Editing a nanobody against an acyl carrier protein

The target is an acyl carrier protein from Actinomycetes, possibly a single domain of it: MRAIDYPRVLEEVEACWRDVAPTSAMTLAPHDNLFEGGADSFTFIRLVRSVEAACEVTLPLLEVFEDPQLATIARCVIEARRR

The starting nanobody, numbered sequentially along the chain like the target: QVQLQESGGGLVQAGGSLRLSCAASGTISSINFRGWYRQAPGKEREFVATIVLSSRAQYADSVKGRFTISRDNAKNTVYLQMNSLKPEDTAVYYCAVIDTAPDPSLYWGQGTQVTVSS

Structure prediction before any mutation:
């Protein structure tokens, strides 16, 4: 797995977000906190599970929850692939 | 099967405080998120707060710094401490449980009314 795939991985994470997000949250920036913008915990978990399926990785759900950003998820995908 | 029952709602003056409780019964075998949502008349249900384990919490921006979610795992109960209440906090408050399975499920309580008078 190539270690320099961050822009591609972020695009995949953003696509997953668009699939699960309420319409009002579709303008979420990569470093925005998902919950402060009005997203809910069900949407958060669906996002993580969608990314796991799309990227074929297992993500550290609790670590992502502590810093719940699209950018964090993308970094976690890359880290999971390096193992 | 999970059953949820909210309690602790009522009428309170602006600036006041209330503590909501949500007791869960039934079996949840995975790590799960507990949460509070609210629905004001004529509005959609909105997220308020969520907690995982005993201390990892996230909040909606509108309540951050005023509300605190907490969890007592021995009693299988989650709480919402609501301070500095405002009339716009008036709503039915719903407890929720979300399991973290690959196809996650959402369970709701029946709601408790909170009314904040000006």
């Amino acid at each position: 797995m190539r270690a320099i795939d961050y822009p591609r991985v972020l695009e995949e994470v953003e696509a997953c977000w668009r699939d699960v997000a309420p319409t009002s949250a579709m303008t979420l920036a990569p470093h925005d906190n998902l919950f402060e913008g009005g997203a809910d915990s069900f949407t958060f978990i669906r996002l993580v599970r969608s990314v796991e399926a799309a990227c074929e990785v297992t993500l550290p759900l609790l670590e992502v929850f502590e810093d719940p950003q699209l950018a964090t998820i993308a970094r976690c995908v890359i880290e999971a692939r390096r193992r | 099967q999970v059953q949820l029952q909210e309690s602790g709602g009522g009428l309170v003056q602006a600036g006041g405080s209330l503590r909501l409780s949500c007791a869960a019964s039934g079996t949840i075998s995975s790590i799960n998120f507990r949460g509070w949502y609210r629905q004001a008349p004529g509005k959609e249900r909105e997220f308020v707060a969520t907690i995982v384990l005993s201390s990892r919490a996230q909040y909606a921006d509108s309540v951050k710094g005023r509300f605190t979610i907490s969890r007592d795992n021995a009693k299988n109960t989650v709480y919402l401490q609501m301070n500095s209440l405002k009339p716009e906090d008036t709503a039915v408050y719903y407890c929720a449980v979300i399991d973290t399975a690959p196809d996650p499920s959402l369970y709701w309580g029946q709601g408790t009314q909170v009314t904040v008078s000006s």

None of these binders was made or tested, so all structures and binding effects are computed predictions.

1. What happens when the binder's Ile31 goes to Phe, Thr50 to Asn and Ala101 to Ile, all together? Predicted binding is greatly reduced. In the starting design, Ile31 rests on target Leu62, Thr50 sits against target Phe35, Ser41 and Phe65, and Ala101 grazes target Arg49. The mutant has no reliable bound structure, and this result alone cannot separate the edits. The starting design remains the incumbent.

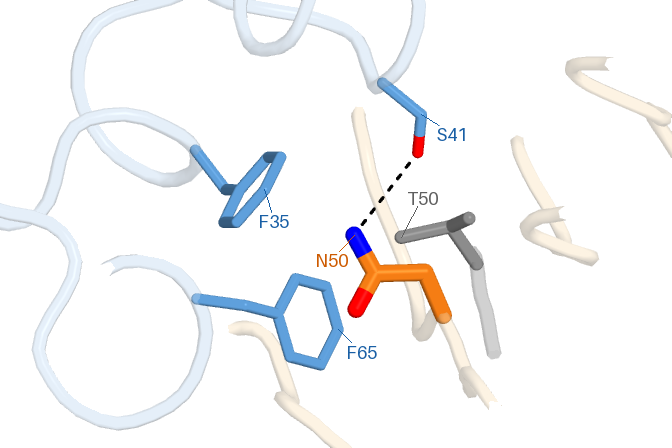
The Thr50 to Asn edit, with the old side chain gray, the new one orange, and target Phe35, Ser41 and Phe65 blue. The close-ups each come from a single predicted structure, whose polar contacts are dashed; the text goes by what most predictions agree on, which may be fewer bonds.

2. How does the binder fare with Thr50 to Ala alone, in CDR2? It ranks far worse, with no dependable placement on the target. Alanine lacks threonine's hydroxyl and methyl branches, so it probably cannot fill the space among target Phe35, Ser41 and Phe65 or offer that serine a polar neighbor.

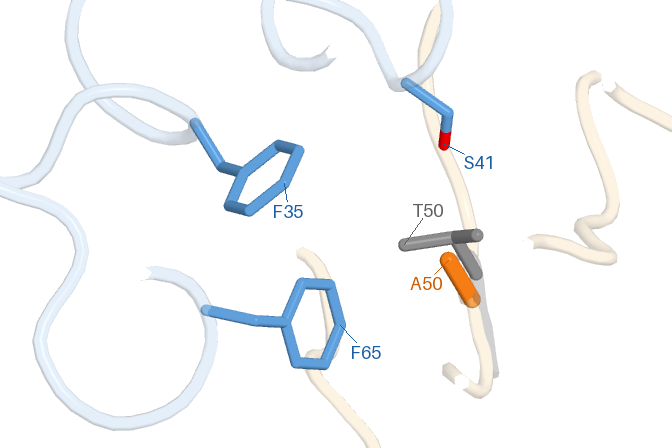
Thr50 to Ala, shown with target Phe35, Ser41 and Phe65.

3. What does Ile98 to Tyr do in CDR3? Predicted binding is reduced. Isoleucine lies against target Ser41, Phe42 and Ile45; tyrosine keeps Phe42 and Ile45 but leaves Ser41. The binder's Pro104 also comes away from Phe42 and Ile45, which suggests that the large ring keeps the rest of the loop from settling.

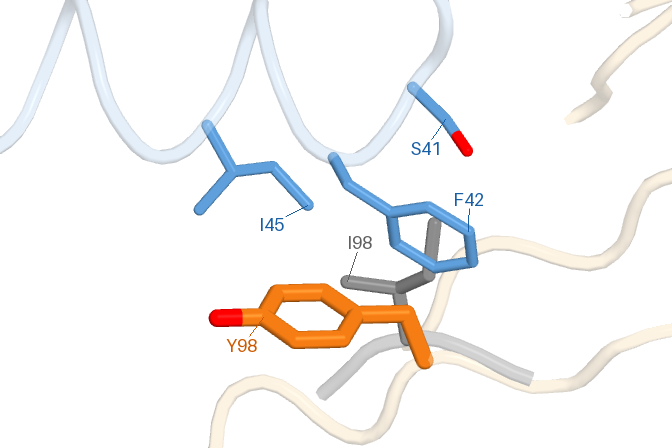
Ile98 to Tyr, beside target Ser41, Phe42 and Ile45.

4. Does Ala101 to Arg, also in CDR3, alter the ranking? The mutant ranks about level with the incumbent. Old and new side chains alike only brush target Arg49. A second positive charge might be expected to repel it, but the association is apparently too loose to matter.

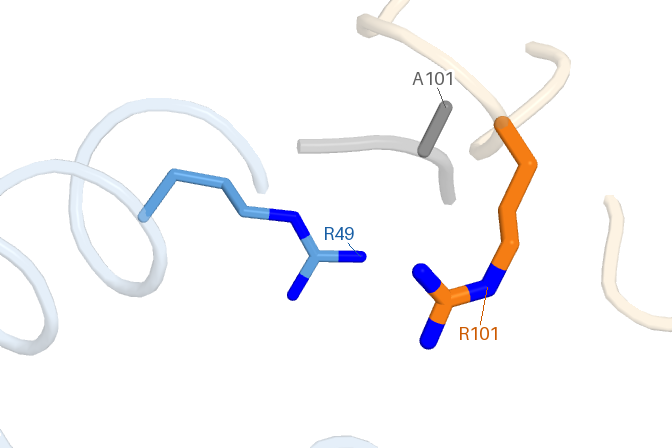
Ala101 to Arg, near target Arg49.

5. What follows from Ile98 to Val? Predicted binding is improved, and this mutant becomes the incumbent. Valine, one carbon shorter, stays on target Ser41 and Phe42 but gives up Ile45, which the binder's Thr100 now meets. Elsewhere, binder Ile31 loosens from target Leu62 and binder Phe33 from Ile45. The contacts do not clearly explain the gain, though a compact branched side chain may let CDR3 seat more comfortably.

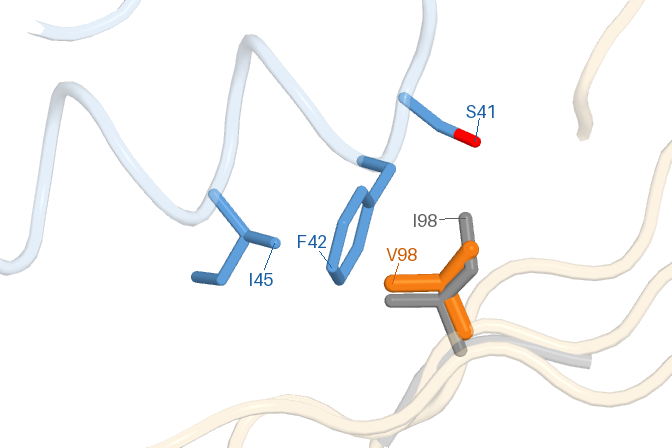
Ile98 to Val, with target Ser41, Phe42 and Ile45.

6. Where does Ala57 to Asp, in CDR2, leave the design? It ranks far worse, and no trustworthy complex emerges. Alanine makes only glancing contact with target Phe65, so lost packing is an unlikely cause. Aspartate may be hard to accommodate beside that nonpolar ring, or it may disturb the shape of CDR2.

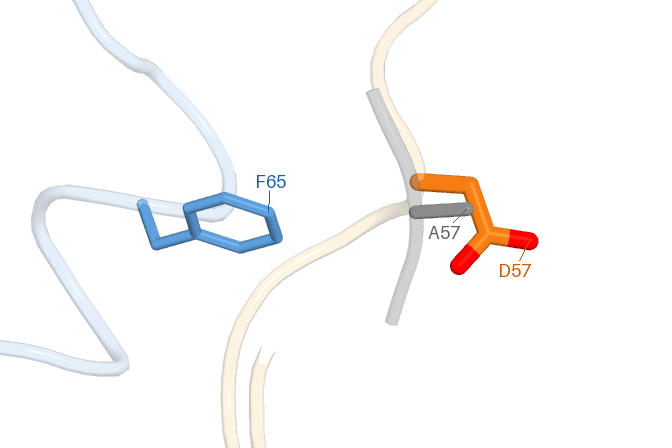
Ala57 to Asp near target Phe65, with the mutant laid onto the earlier design's pose.

7. What is the effect of Ile31 to Phe by itself, in CDR1? Predicted binding is essentially unchanged. In the incumbent, Ile31 just reaches target Leu62, while phenylalanine lies against Leu61 as well as Leu62. The added nonpolar contact brings no evident benefit. Its tolerance here hints that the other edits account for the first mutant's result, although the background now includes Val98.

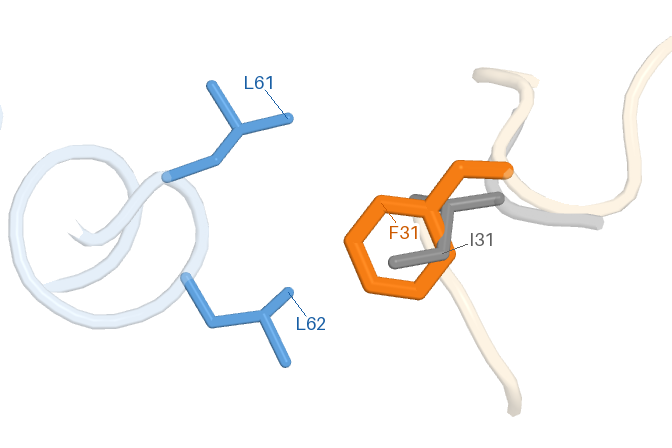
Ile31 to Phe, alongside target Leu61 and Leu62.

8. How does Ser105 to Thr, in CDR3, compare with the incumbent? The two rank about the same. Either small hydroxyl side chain merely skims target Phe42. Around it, binder Ile31 regains target Leu62, binder Phe33 and Val98 regain target Ile45, and binder Thr100 leaves target Leu61. These shifts have no clear net effect, and the edit is not carried forward.

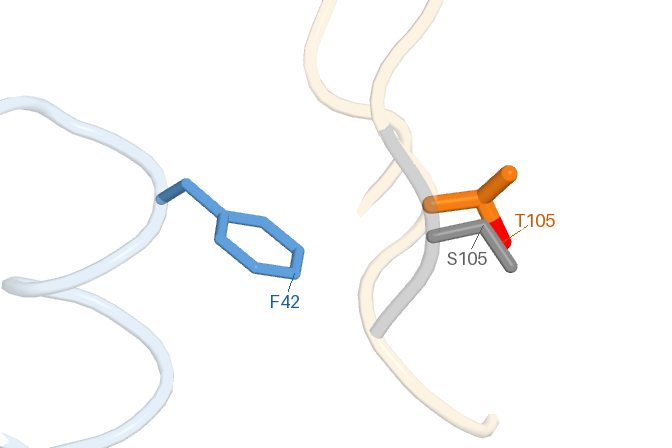
Ser105 to Thr, next to target Phe42.

9. What comes of Leu53 to Tyr in CDR2? Predicted binding stays about where it was. Leucine leans on target Leu62, whereas tyrosine finds no consistent partner on the target. Since that loss has no apparent cost, position 53 seems peripheral.

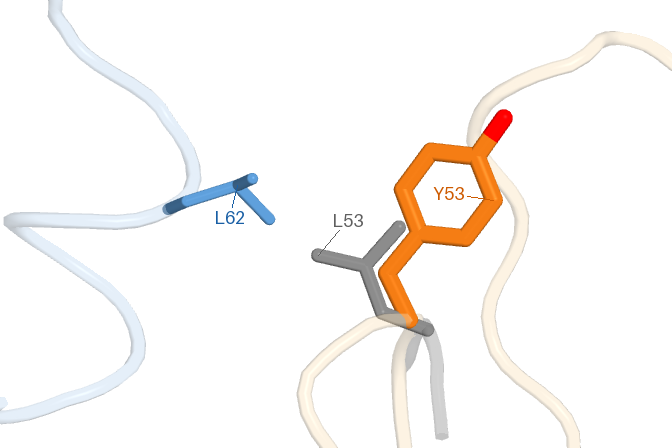
Leu53 to Tyr, shown with target Leu62.

10. And Val52 to Gly, one position earlier? This mutant ranks worse. Valine covers target Leu62 and Phe65, but glycine, having no side chain, scarcely meets Phe65. Binder Leu53 also loses Leu62, and the salt bridge from binder Arg56 to target Glu66 opens. The likely cost is an uncovered hydrophobic patch, perhaps with a more flexible CDR2.

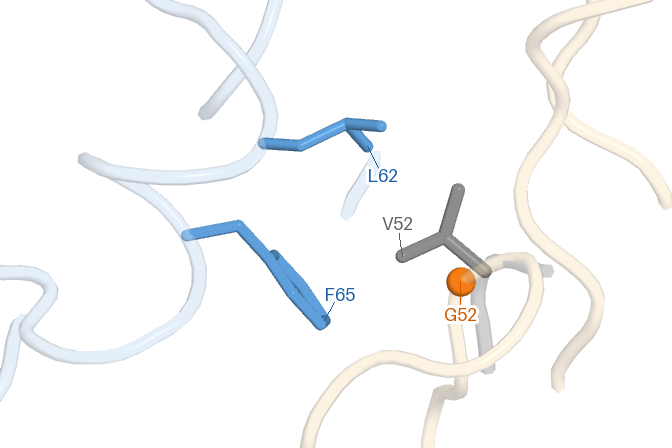
Val52 to Gly, with target Leu62 and Phe65.

11. What is the joint effect of Phe33 to Val in CDR1 with Ser105 to Asp and Leu106 to Ile in CDR3? Predicted binding is sharply reduced, and the mutant has no credible docked position. In the incumbent, Phe33 spans target Ser41, Phe44 and Phe65, Leu106 rests on target Phe42, and Ser105 lies at that ring's fringe. Removing a central aromatic side chain is a plausible cause, but the edits are not tested separately.

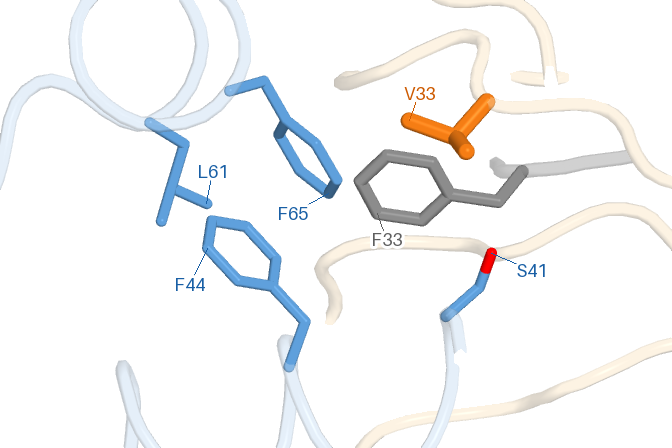
Phe33 to Val, among target Ser41, Phe44, Leu61 and Phe65.

12. How does Thr50 to Asp turn out? Predicted binding is reduced, though a bound structure persists. Aspartate hydrogen-bonds to target Ser41 and still touches Phe65, but loses threonine's contact with Phe35. The binder's framework Tyr37 also loses a hydrogen bond to target Asp40. The new bond probably cannot repay the cost of placing a charge between aromatic rings.

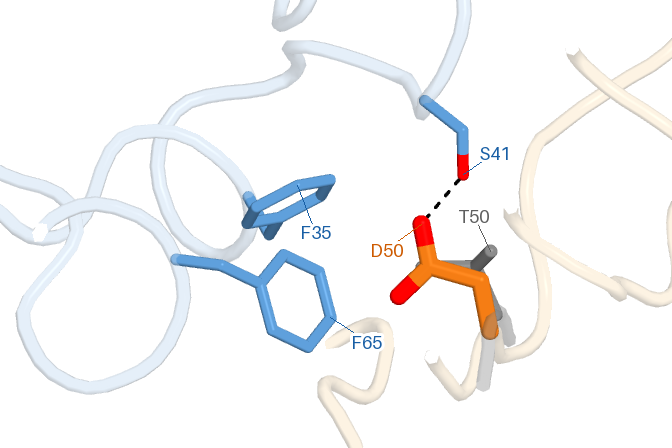
Thr50 to Asp, beside target Phe35, Ser41 and Phe65.

13. What does Val52 to Leu do to the ranking? The mutant ranks better and takes over as the incumbent, keeping Val98. Leucine retains target Leu62 and Phe65 and extends to Leu61. Binder Phe33 picks up target Ile45, and binder Pro104 meets target Arg46. Binder Arg56 loses its contact with Phe65 and its salt bridge to target Glu66, so fuller hydrophobic coverage appears to outweigh that charge pair.

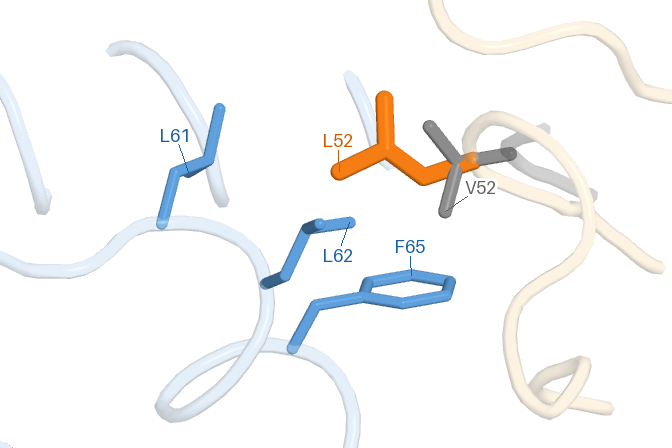
Val52 to Leu, with target Leu61, Leu62 and Phe65.

14. What happens with Val98 to Trp? Predicted binding is heavily reduced, with no convincing arrangement of the complex. Valine fits against target Ser41 and Phe42, where tryptophan's double ring probably has no room. The series fits a size limit: valine ranks above isoleucine, tyrosine falls below it, and tryptophan suffers the steepest drop.

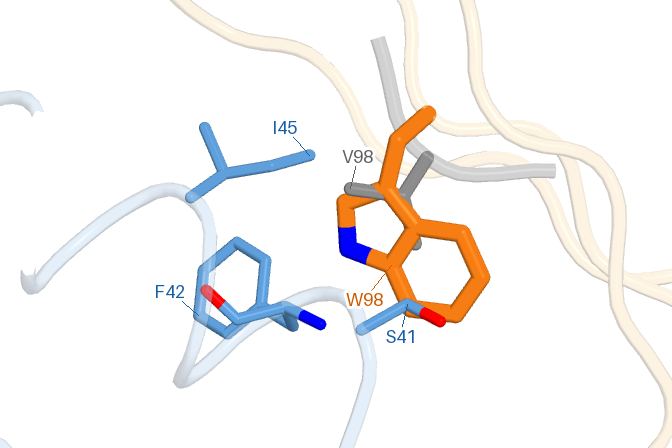
Val98 to Trp, near target Ser41, Phe42 and Ile45.

15. Does Arg56 to Lys, in CDR2, make a difference? Predicted binding is about the same. Arginine lies along target Glu66 and hydrogen-bonds to its backbone; lysine keeps the contact without the bond. Both are long and positively charged, which may be enough beside this acidic residue.

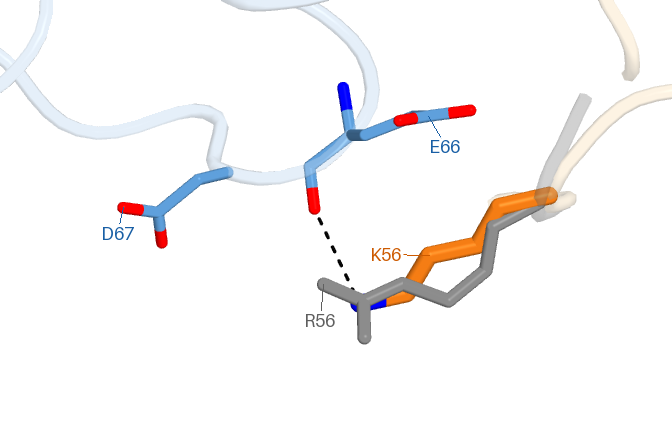
Arg56 to Lys, with target Glu66 and Asp67.

16. How does the binder respond to Gln58 to Gly in CDR2? It ranks worse. Glutamine hydrogen-bonds to target Asn33 and the backbone of Phe65 while lying against Phe35, Phe65 and Pro68. Glycine keeps only faint contact with the phenylalanines. Binder Thr50 gains a hydrogen bond to target Ser41, but this apparently cannot replace glutamine's combination of polar bonding and packing.

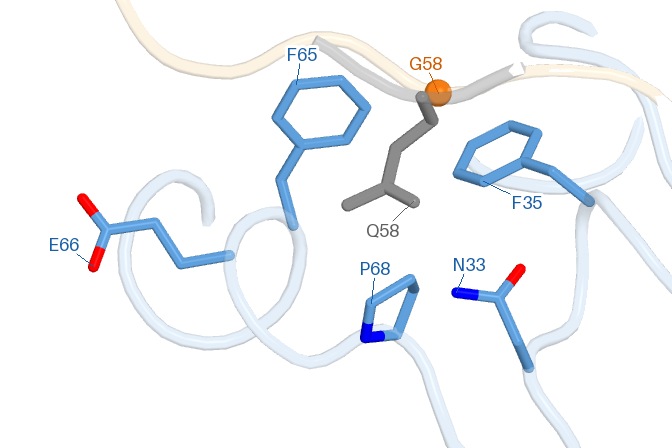
Gln58 to Gly, shown with target Asn33, Phe35, Phe65, Glu66 and Pro68.

17. What results from Thr50 to Tyr? The mutant ranks far worse and cannot be placed reliably on the target. A ring might seem a good partner for target Phe35 and Phe65, but the space threonine occupies beside them and Ser41 is probably too tight. Smaller, charged and larger replacements all rank below threonine, suggesting a close fit of both size and polarity.

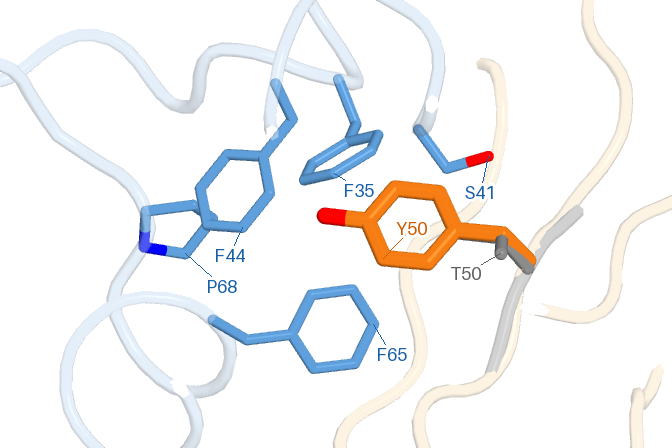
Thr50 to Tyr laid onto the earlier design's pose, among target Phe35, Ser41, Phe44, Phe65 and Pro68.

18. Where does Leu52 to Phe rank? It is roughly even with the incumbent, so leucine stays. Phenylalanine covers the same target residues, Leu61, Leu62 and Phe65, and binder Phe33 gains contact with Leu61. This patch seems to reward nonpolar bulk up to about leucine's size and simply tolerate the ring.

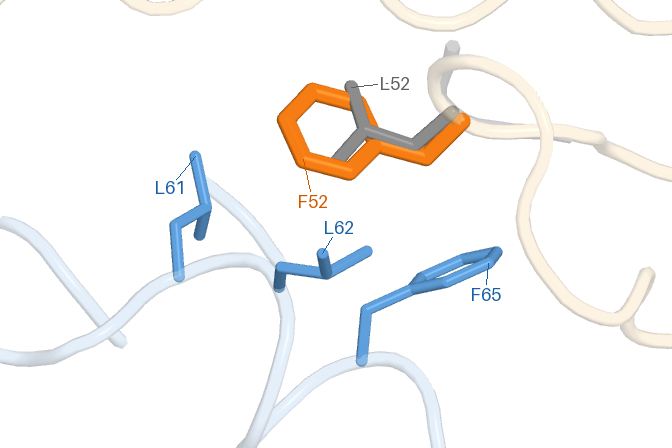
Leu52 to Phe, against target Leu61, Leu62 and Phe65.

19. What do Ala101 to Tyr, Ser105 to Thr and Leu106 to Gln do together in CDR3? Predicted binding is improved, making this mutant the incumbent. Tyr101 has no lasting target contact where alanine grazed Arg49, Thr105 skims target Phe42 as serine did, and Gln106 rests on Phe42 as leucine did. Binder Phe33, Leu53 and Thr100 lose target Ile45, Leu62 and Leu61, respectively. The contacts do not explain the gain, and no single edit can be credited, although Thr105 alone was neutral in an earlier background.

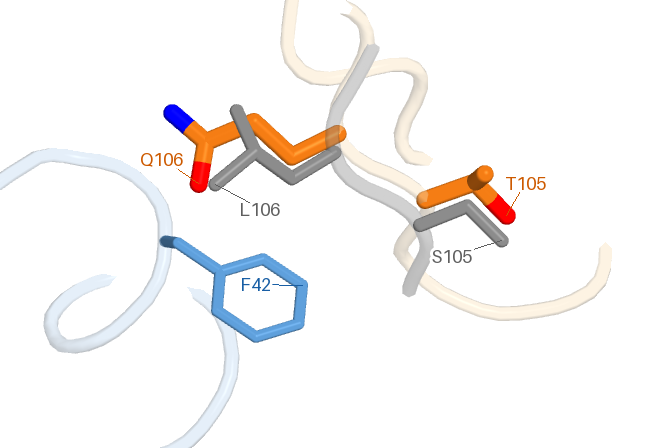
Leu106 to Gln and Ser105 to Thr, beside target Phe42.

The best design overall carries Val52 to Leu, Ile98 to Val, Ala101 to Tyr, Ser105 to Thr and Leu106 to Gln. It ranks far better than the starting nanobody, and its interface is predicted with confidence.

Its sequence is: QVQLQESGGGLVQAGGSLRLSCAASGTISSINFRGWYRQAPGKEREFVATILLSSRAQYADSVKGRFTISRDNAKNTVYLQMNSLKPEDTAVYYCAVVDTYPDPTQYWGQGTQVTVSS

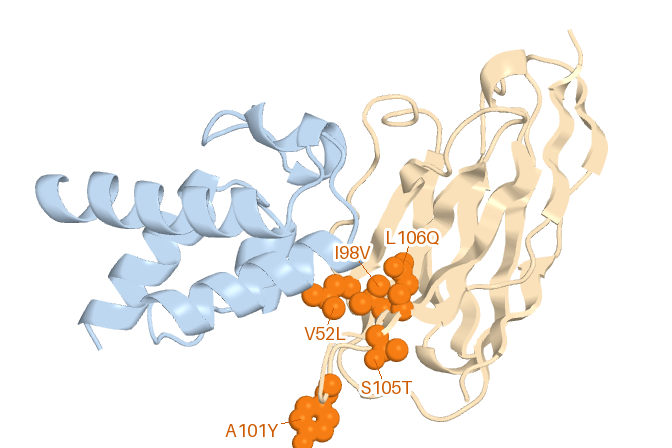
The whole final complex, with the target pale blue, the binder pale orange and the side chains that differ from the start as orange spheres.

On this target, the predictions favor closely fitted coverage of a largely hydrophobic surface. Around target Phe65, the binder does best with small, uncharged threonine at 50, leucine or phenylalanine at 52, and glutamine at 58 to pack while hydrogen-bonding to target Asn33 and the Phe65 backbone. The ring of binder Phe33 lies on target Ser41, Phe44 and Phe65 and seems worth keeping, though it is never edited alone. Against target Ser41 and Phe42, compact valine is favored at binder position 98, with binder Thr100 and Pro104 covering target Ile45.

The nanobody framework also takes part in the modelled interface, through residues that go unedited: Tyr37 hydrogen-bonds to target Asp40, Phe47 rests on target Phe35 and Asp40, and Lys64 forms a salt bridge with target Glu36. Binder positions 31, 53, 101 and 105 tolerate the single edits tried, and 56 accepts arginine or lysine.

The predictions disfavor large rings at binder positions 50 and 98, aspartate at 50 or 57, alanine at 50, and glycine at 52 or 58. They favor matching each central side chain to the space available over simply adding contacts.